Side-chain swaps in a nanobody against a Dietzia helix-turn-helix regulator

The surface covered by the nanobody lay mainly on two helical stretches of its target, a helix-turn-helix transcriptional regulator from Dietzia, and extended onto adjoining loops. It mixed aliphatic side chains with acidic and basic ones. All structures and binding outcomes described here were computed rather than measured.

Target sequence: MPISDHKFSPMELREREVVRRAIGTVVARLRKAAALSQVEVAEQANMSERELRRIEKGVGGTPLDRLWPLARAINSTPEEIVLEAQKLISADPELG

Starting nanobody: EVQLVESGGGLVQAGGSLRLSCVASGIDISGYRLAWYRQPPGNERDWVATINGDLTNYADSVKGRFTVSRDNAKNTLYLQMNSLEPEDTATYYCWDLLYDIWGQGTLVTVSS

A model of the two together, with the target as the first chain:
């Protein structure tokens, strides 16, 4: 396999999808718990509403440097979002 | 099976203190993230405080007046509220993110 051809195995693709879903779930739950709209959070986190919707659905990844303002907007921290996402992943019977 | 039950709400005069309890069952709170939220009458729910392991975080409006803590032996989360103001009047809820479970709430009324 050429080094420049960074293909993921089926297991690695599955893992990326589960991680995105877990992060999106944590973000959505924290936002809804505080009764914040996607528009309000996106504006505070300096991102488009569409970008936030994709993050919450697990369709788009969260660039690491965007995590700080996003976490602040939903009354959380980057460390907490990652930790809670990992807890959701660990409870997923498909990944373990 | 996971349940959260708040208690300790009531009527208190401005400047007073009150301690709320949230008793958990079905989970061991020692390793879990739990949070307090409040909903003032006629307003949307606001975040108050979070405890995650030994780490705590507070909304600016309550810093220095409220303290969140837990008693692992009793599987109970506490919110100590000091220097209460009429603006603290709300129904207070505890919430678990992992299971997305809310308690039924306990009403705190702060009179002037």
């Amino acid at each position: 396999m050429p080094i420049s051809d960074h293909k993921f195995s089926p297991m690695e693709l599955r893992e990326r999808e589960v991680v995105r879903r877990a992060i999106g779930t944590v973000v959505a739950r924290l936002r809804k718990a505080a009764a914040l709209s996607q528009v309000e959070v996106a504006e505070q986190a300096n991102m488009s509403e569409r970008e936030l919707r994709r993050i919450e659905k697990g369709v788009g990844g969260t660039p690491l440097d965007r995590l700080w303002p996003l976490a602040r907007a939903i009354n959380s921290t980057p460390e907490e979002i990652v930790l809670e996402a990992q807890k959701l992943i660990s409870a997923d019977p498909e990944l373990g | 099976e996971v349940q959260l039950v708040e208690s300790g709400g009531g009527l208190v005069q401005a400047g007073g203190s009150l301690r709320l309890s949230c008793v958990a069952s079905g989970i061991d709170i020692s390793g879990y993230r739990l949070a307090w939220y409040r909903q003032p009458p006629g307003n949307e729910r606001d975040w108050v405080a979070t405890i995650n392991g030994d780490l705590t975080n507070y909304a600016d409006s309550v810093k220095g007046r409220f303290t969140v803590s837990r008693d692992n032996a009793k599987n109970t989360l506490y919110l100590q509220m000091n220097s209460l103001e009429p603006e603290d009047t709300a129904t207070y809820y505890c919430w678990d993110l992992l299971y997305d479970i809310w308690g039924q709430g306990t009403l705190v009324t702060v009179s002037s």

Residues are numbered sequentially along each chain, without an antibody numbering scheme, and every swap was in the nanobody. In the starting model, its CDR3 lay across target V26, R29, L30 and A33 and reached E84, K87 and L88. CDR1 and CDR2 met the acidic target pair E80 and E84, while framework residues covered target K32 to A35 and N75. Each design was made from, and compared with, the best design so far.

1. D100W, in CDR3, ranked far lower than the start. The aspartate had lain against target R29 and formed a salt bridge with it, whereas the tryptophan variant could not be placed reliably. Lost charge pairing, added bulk or both may have been responsible.

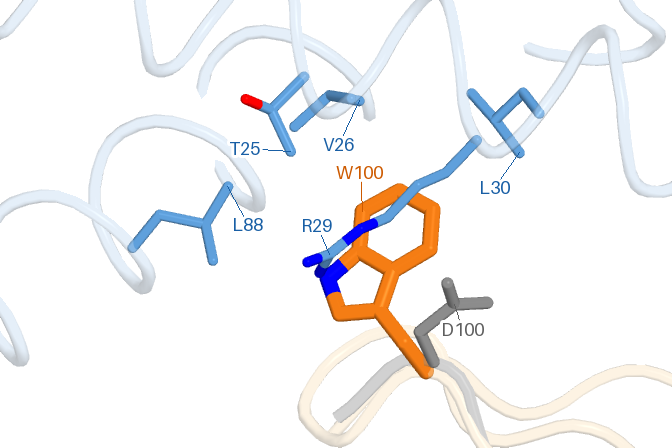
D100W laid onto the earlier pose near target V26, R29 and L30, with the old side chain gray, the new one orange and target residues blue. Throughout, dashed lines are the polar contacts of just the one model drawn; the text goes by what most predictions agree on, which may be fewer bonds.

2. L97F, also in CDR3, was predicted to weaken binding greatly. The leucine had nestled against target V26, L30 and E84, with its backbone hydrogen-bonded to R29. Phenylalanine gave no trustworthy complex, perhaps because a rigid ring fitted this hydrophobic site poorly.

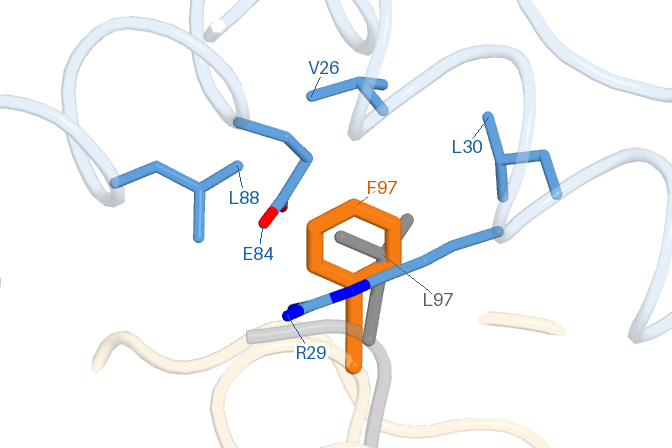
L97F beside target V26, R29, L30 and E84.

3. With T50K, in CDR2, computed binding went down sharply. The threonine had only grazed target E80. Although lysine might have paired with that carboxylate, no dependable binding mode emerged, suggesting too little room for a long, charged side chain.

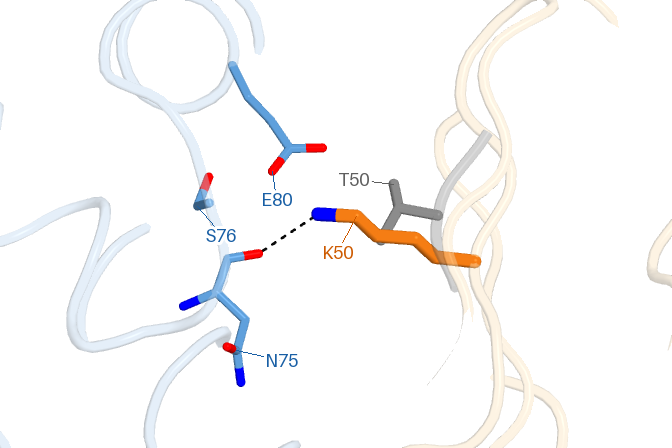
T50K near target N75, S76 and E80.

4. L97I ranked much lower. Isoleucine kept the leucine's contacts and also lay against target R29, while nanobody R33 lost its packing against target E80. These modest changes did not explain so large a drop, though branching nearer the backbone may have spoiled the fit.

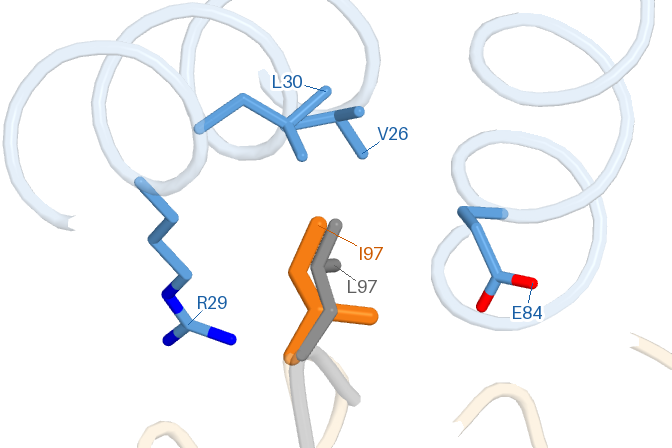
L97I among target V26, R29, L30 and E84.

5. The predicted effect of L97Y was strongly negative. Leucine's fit against target V26, L30 and E84 gave way to an uncertain placement of the nanobody. Together with the phenylalanine and isoleucine results, this implied that the site selected for shape as well as hydrophobicity.

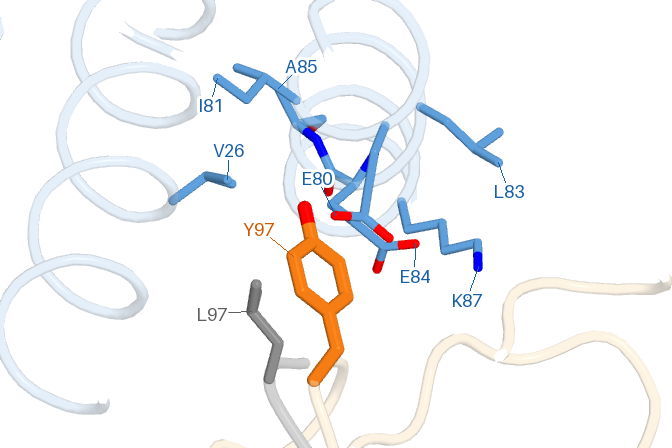
L97Y superimposed on the earlier pose, with target V26, L83, E84 and K87.

6. N52Y, in CDR2, was predicted to strengthen binding and became the best design so far. Asparagine had hydrogen-bonded to target E80 and E84. Tyrosine kept a bond to E84 and rested against E80, L83 and E84. This broader coverage of the helix apparently outweighed the loss of nanobody G31's backbone bond to target K87 and of nanobody R33's packing against E80.

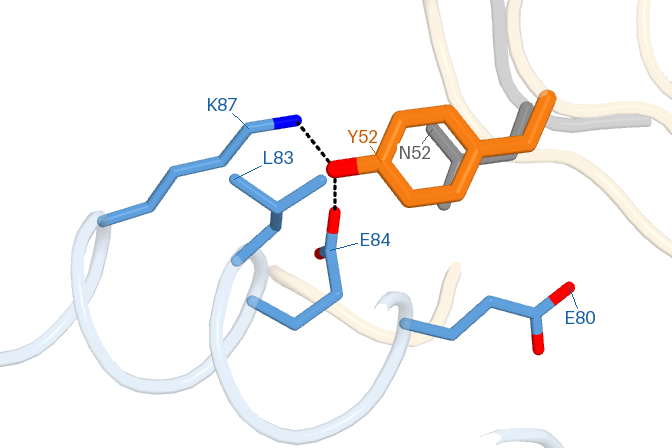
N52Y with target E80, L83, E84 and K87.

7. R33H, in CDR1, ranked lower than the N52Y design. Arginine had formed a salt bridge with target E80 and leaned on E84. Histidine touched and hydrogen-bonded to E80 alone, although nanobody G31 regained its bond to target K87. The shorter, largely neutral ring probably offered too little to replace both the charge and the reach of arginine.

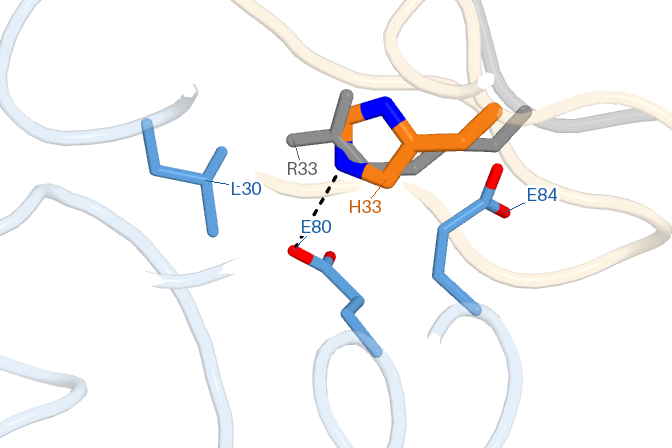
R33H facing target L30, E80 and E84.

8. The modelled interface improved with N57R, in CDR2, which was carried forward alongside N52Y. Asparagine had scarcely reached target T77 and E80. Arginine lay along target S76 and T77, hydrogen-bonded to the N75 backbone and formed a salt bridge with E80. Its length and charge seemed well suited to spanning the loop and the acidic helix.

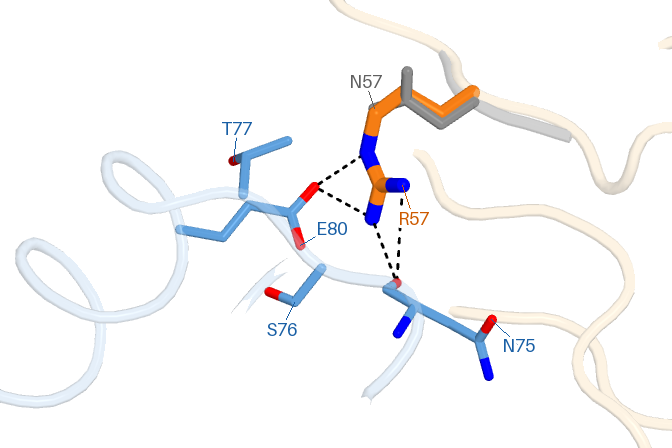
N57R alongside target N75, S76, T77 and E80.

9. R57Y sent computed binding steeply down. Tyrosine retained contact with target T77 but gave up the N75 hydrogen bond, the S76 contact and the E80 salt bridge. A large side chain alone was evidently insufficient here.

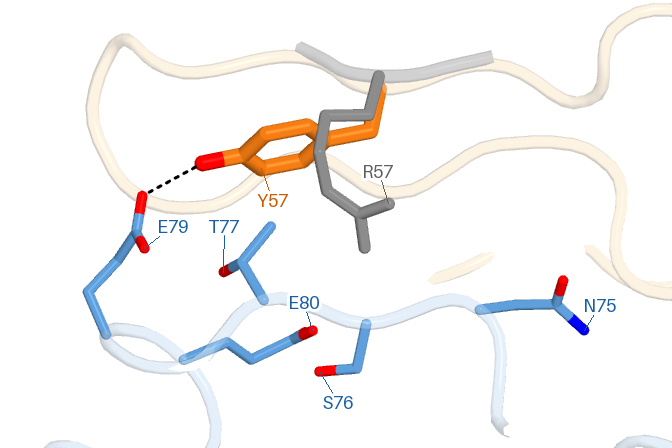
R57Y near target N75, S76, T77 and E80.

10. R33Y ranked about level with the best design so far and was not kept. Tyrosine forfeited the salt bridge to target E80 but still lay against E80 and E84 and added L30, while nanobody L97 exchanged contact with target V26 for R29. Hydrophobic contact may have compensated for the charge. Unlike histidine, however, tyrosine was tested with nanobody R57 already pairing with E80.

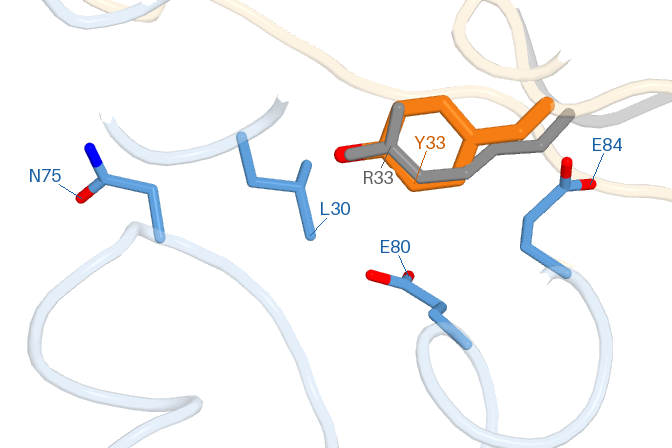
R33Y with target L30, N75, E80 and E84.

11. R57S was predicted to weaken binding severely. Serine made no persistent contact with the target, presumably being too short to reach the N75 to T77 loop or E80 as arginine had.

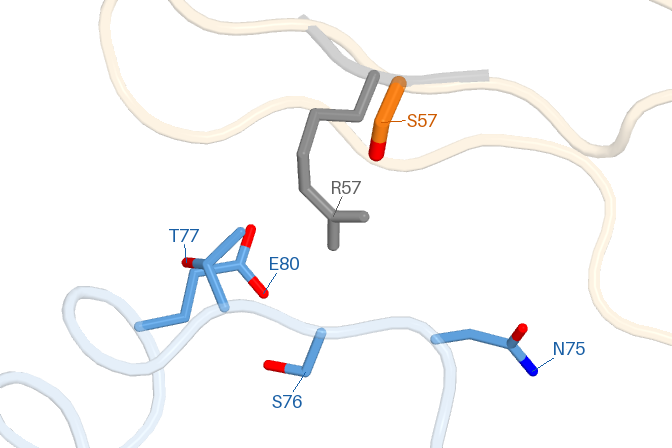
R57S opposite target N75, S76, T77 and E80.

12. Computed binding went up with L55S, in CDR2, and the swap joined N52Y/N57R in the best design so far. Leucine had merely brushed target E79, and serine had no lasting target contact, so the contacts did not explain the gain. A small polar residue may simply have suited this acidic edge better.

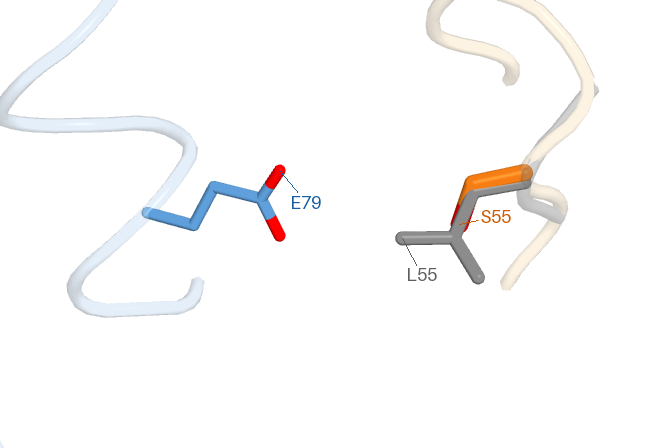
L55S and target E79.

13. T50K, repeated in the N52Y/L55S/N57R background, again ranked far lower. Threonine's marginal contact with target E80 was replaced by an unreliable complex. The three CDR2 changes had apparently made the position no more hospitable to lysine.

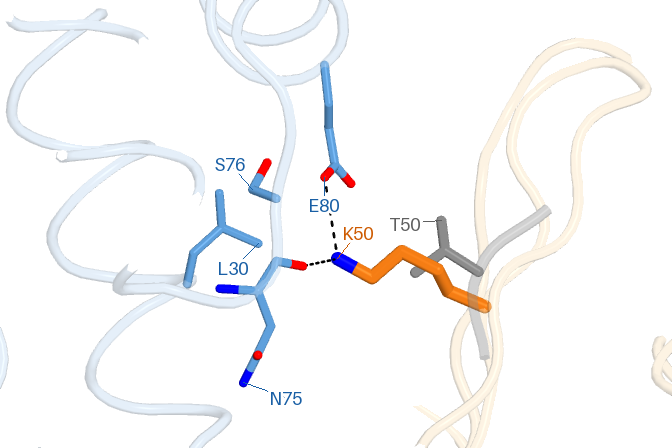
T50K near target L30, N75, S76 and E80.

14. Retesting R33Y left computed binding essentially unchanged, and arginine stayed. Tyrosine lay against target L30 and E80, without arginine's salt bridge or E84 contact. Nanobody Y52 lost its packing on target E84 and a hydrogen bond it had by then formed to K87, but bonded to the E84 backbone. Nanobody G31 bonded to target K87, and nanobody L97 met target R29. Gains and losses seemed to cancel.

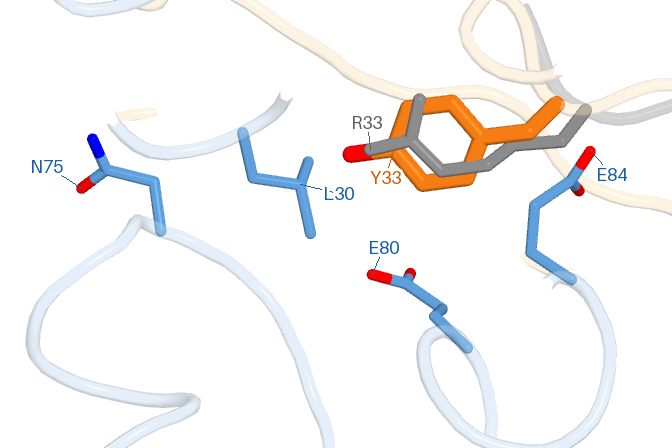
R33Y beside target L30, E80 and E84.

15. On its second test, L97Y again had a large negative predicted effect. No credible arrangement replaced leucine's contacts with target V26, R29, L30 and E84, so the apparent need for leucine's shape persisted after the CDR2 changes.

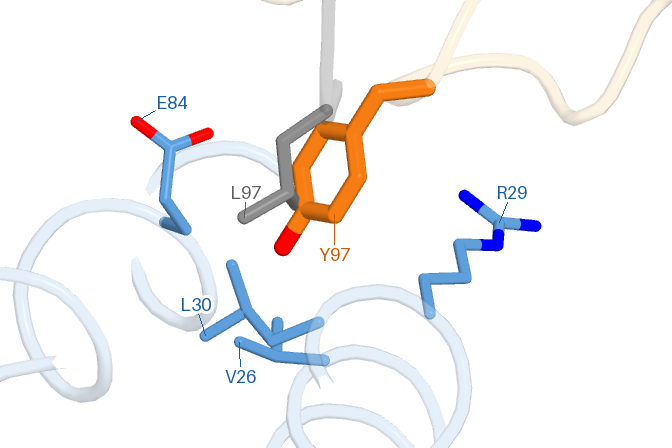
L97Y amid target V26, R29, L30 and E84.

16. The predicted effect of Y99N, in CDR3, was neutral, and the swap was set aside. Both residues only skimmed target R29. Despite lying between the contacting nanobody residues L98 and D100, the ring seemed to contribute little.

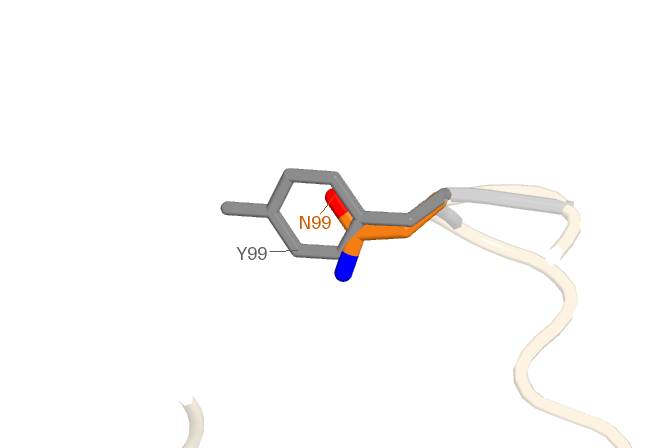
Y99N, with no target residue close enough to be drawn.

17. Y32R, in CDR1, ranked much the same as the best design so far and was not adopted. Tyrosine's faint contact with target K87 disappeared, arginine found no stable partner, and nanobody L98 gained contact with target E84. The position appeared to be peripheral.

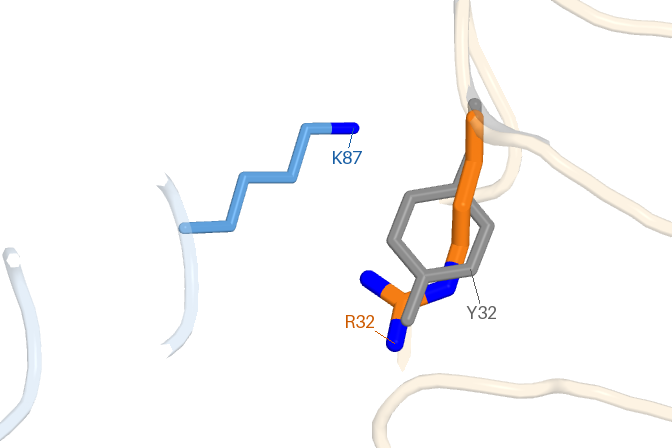
Y32R and target K87.

18. With R57H, the modelled interface deteriorated markedly. Histidine hardly reached target T77 and E80, arginine's backbone bond and salt bridge were gone, and nanobody Y52 lost its bond to target K87. Like tyrosine and serine, histidine seemed unable to supply reach and positive charge together.

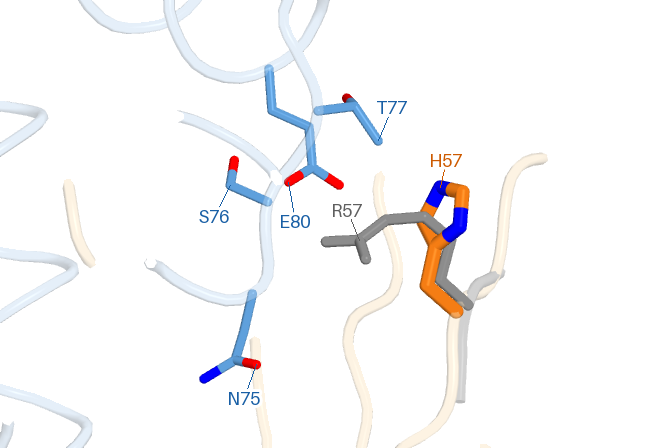
R57H near target N75, S76, T77 and E80.

19. W95I, in CDR3, ranked far lower. Tryptophan had spread over target R29, L30 and A33, whereas the isoleucine variant could not be positioned with confidence. The smaller side chain probably could not cover this stretch of helix as the broad indole had.

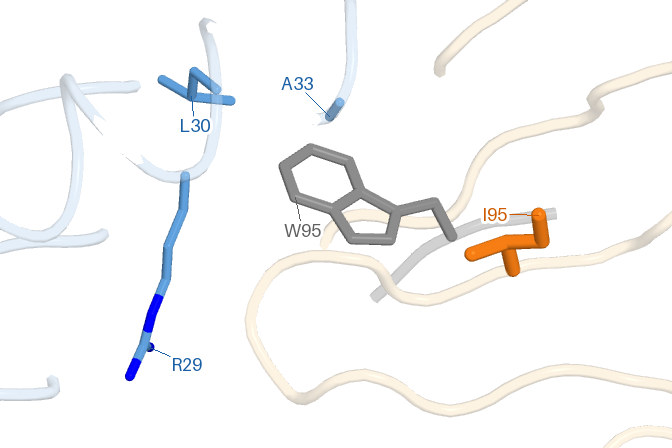
W95I beside target R29, L30 and A33.

The best design overall was N52Y/L55S/N57R. It ranked far higher than the start, and its interface was predicted with confidence.

Final nanobody: EVQLVESGGGLVQAGGSLRLSCVASGIDISGYRLAWYRQPPGNERDWVATIYGDSTRYADSVKGRFTVSRDNAKNTLYLQMNSLEPEDTATYYCWDLLYDIWGQGTLVTVSS

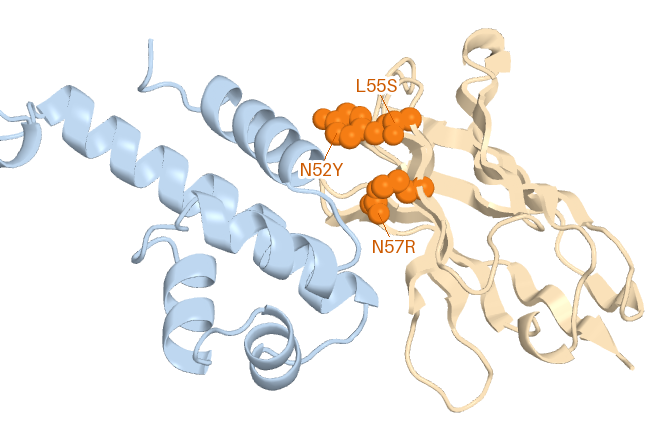
The whole final complex, with the target pale blue, the nanobody pale orange and the side chains that differ from the start as orange spheres.

On the hydrophobic patch formed by target V26, L30 and A33, the predictions favored a broad tryptophan at nanobody position 95 and specifically leucine at 97. Around target R29 they preferred aspartate to tryptophan at 100, although its salt bridge was absent from the final model. Nanobody L98 and framework residues Y37, E44, R45, W47 and W102 completed the interface but were never varied.

Around target E80 and E84, the predictions favored tyrosine at nanobody position 52, for both packing and hydrogen bonding, and a long, positive arginine at 57 to link E80 with the neighboring loop. Position 33 accepted arginine or tyrosine, small polar serine was preferred to leucine at 55, and positions 32 and 99 tolerated the swaps tried. On the same computed evidence, the things to avoid were aromatic rings or isoleucine at 97, isoleucine at 95, tryptophan at 100, lysine at 50, histidine at 33, and short or uncharged replacements at 57.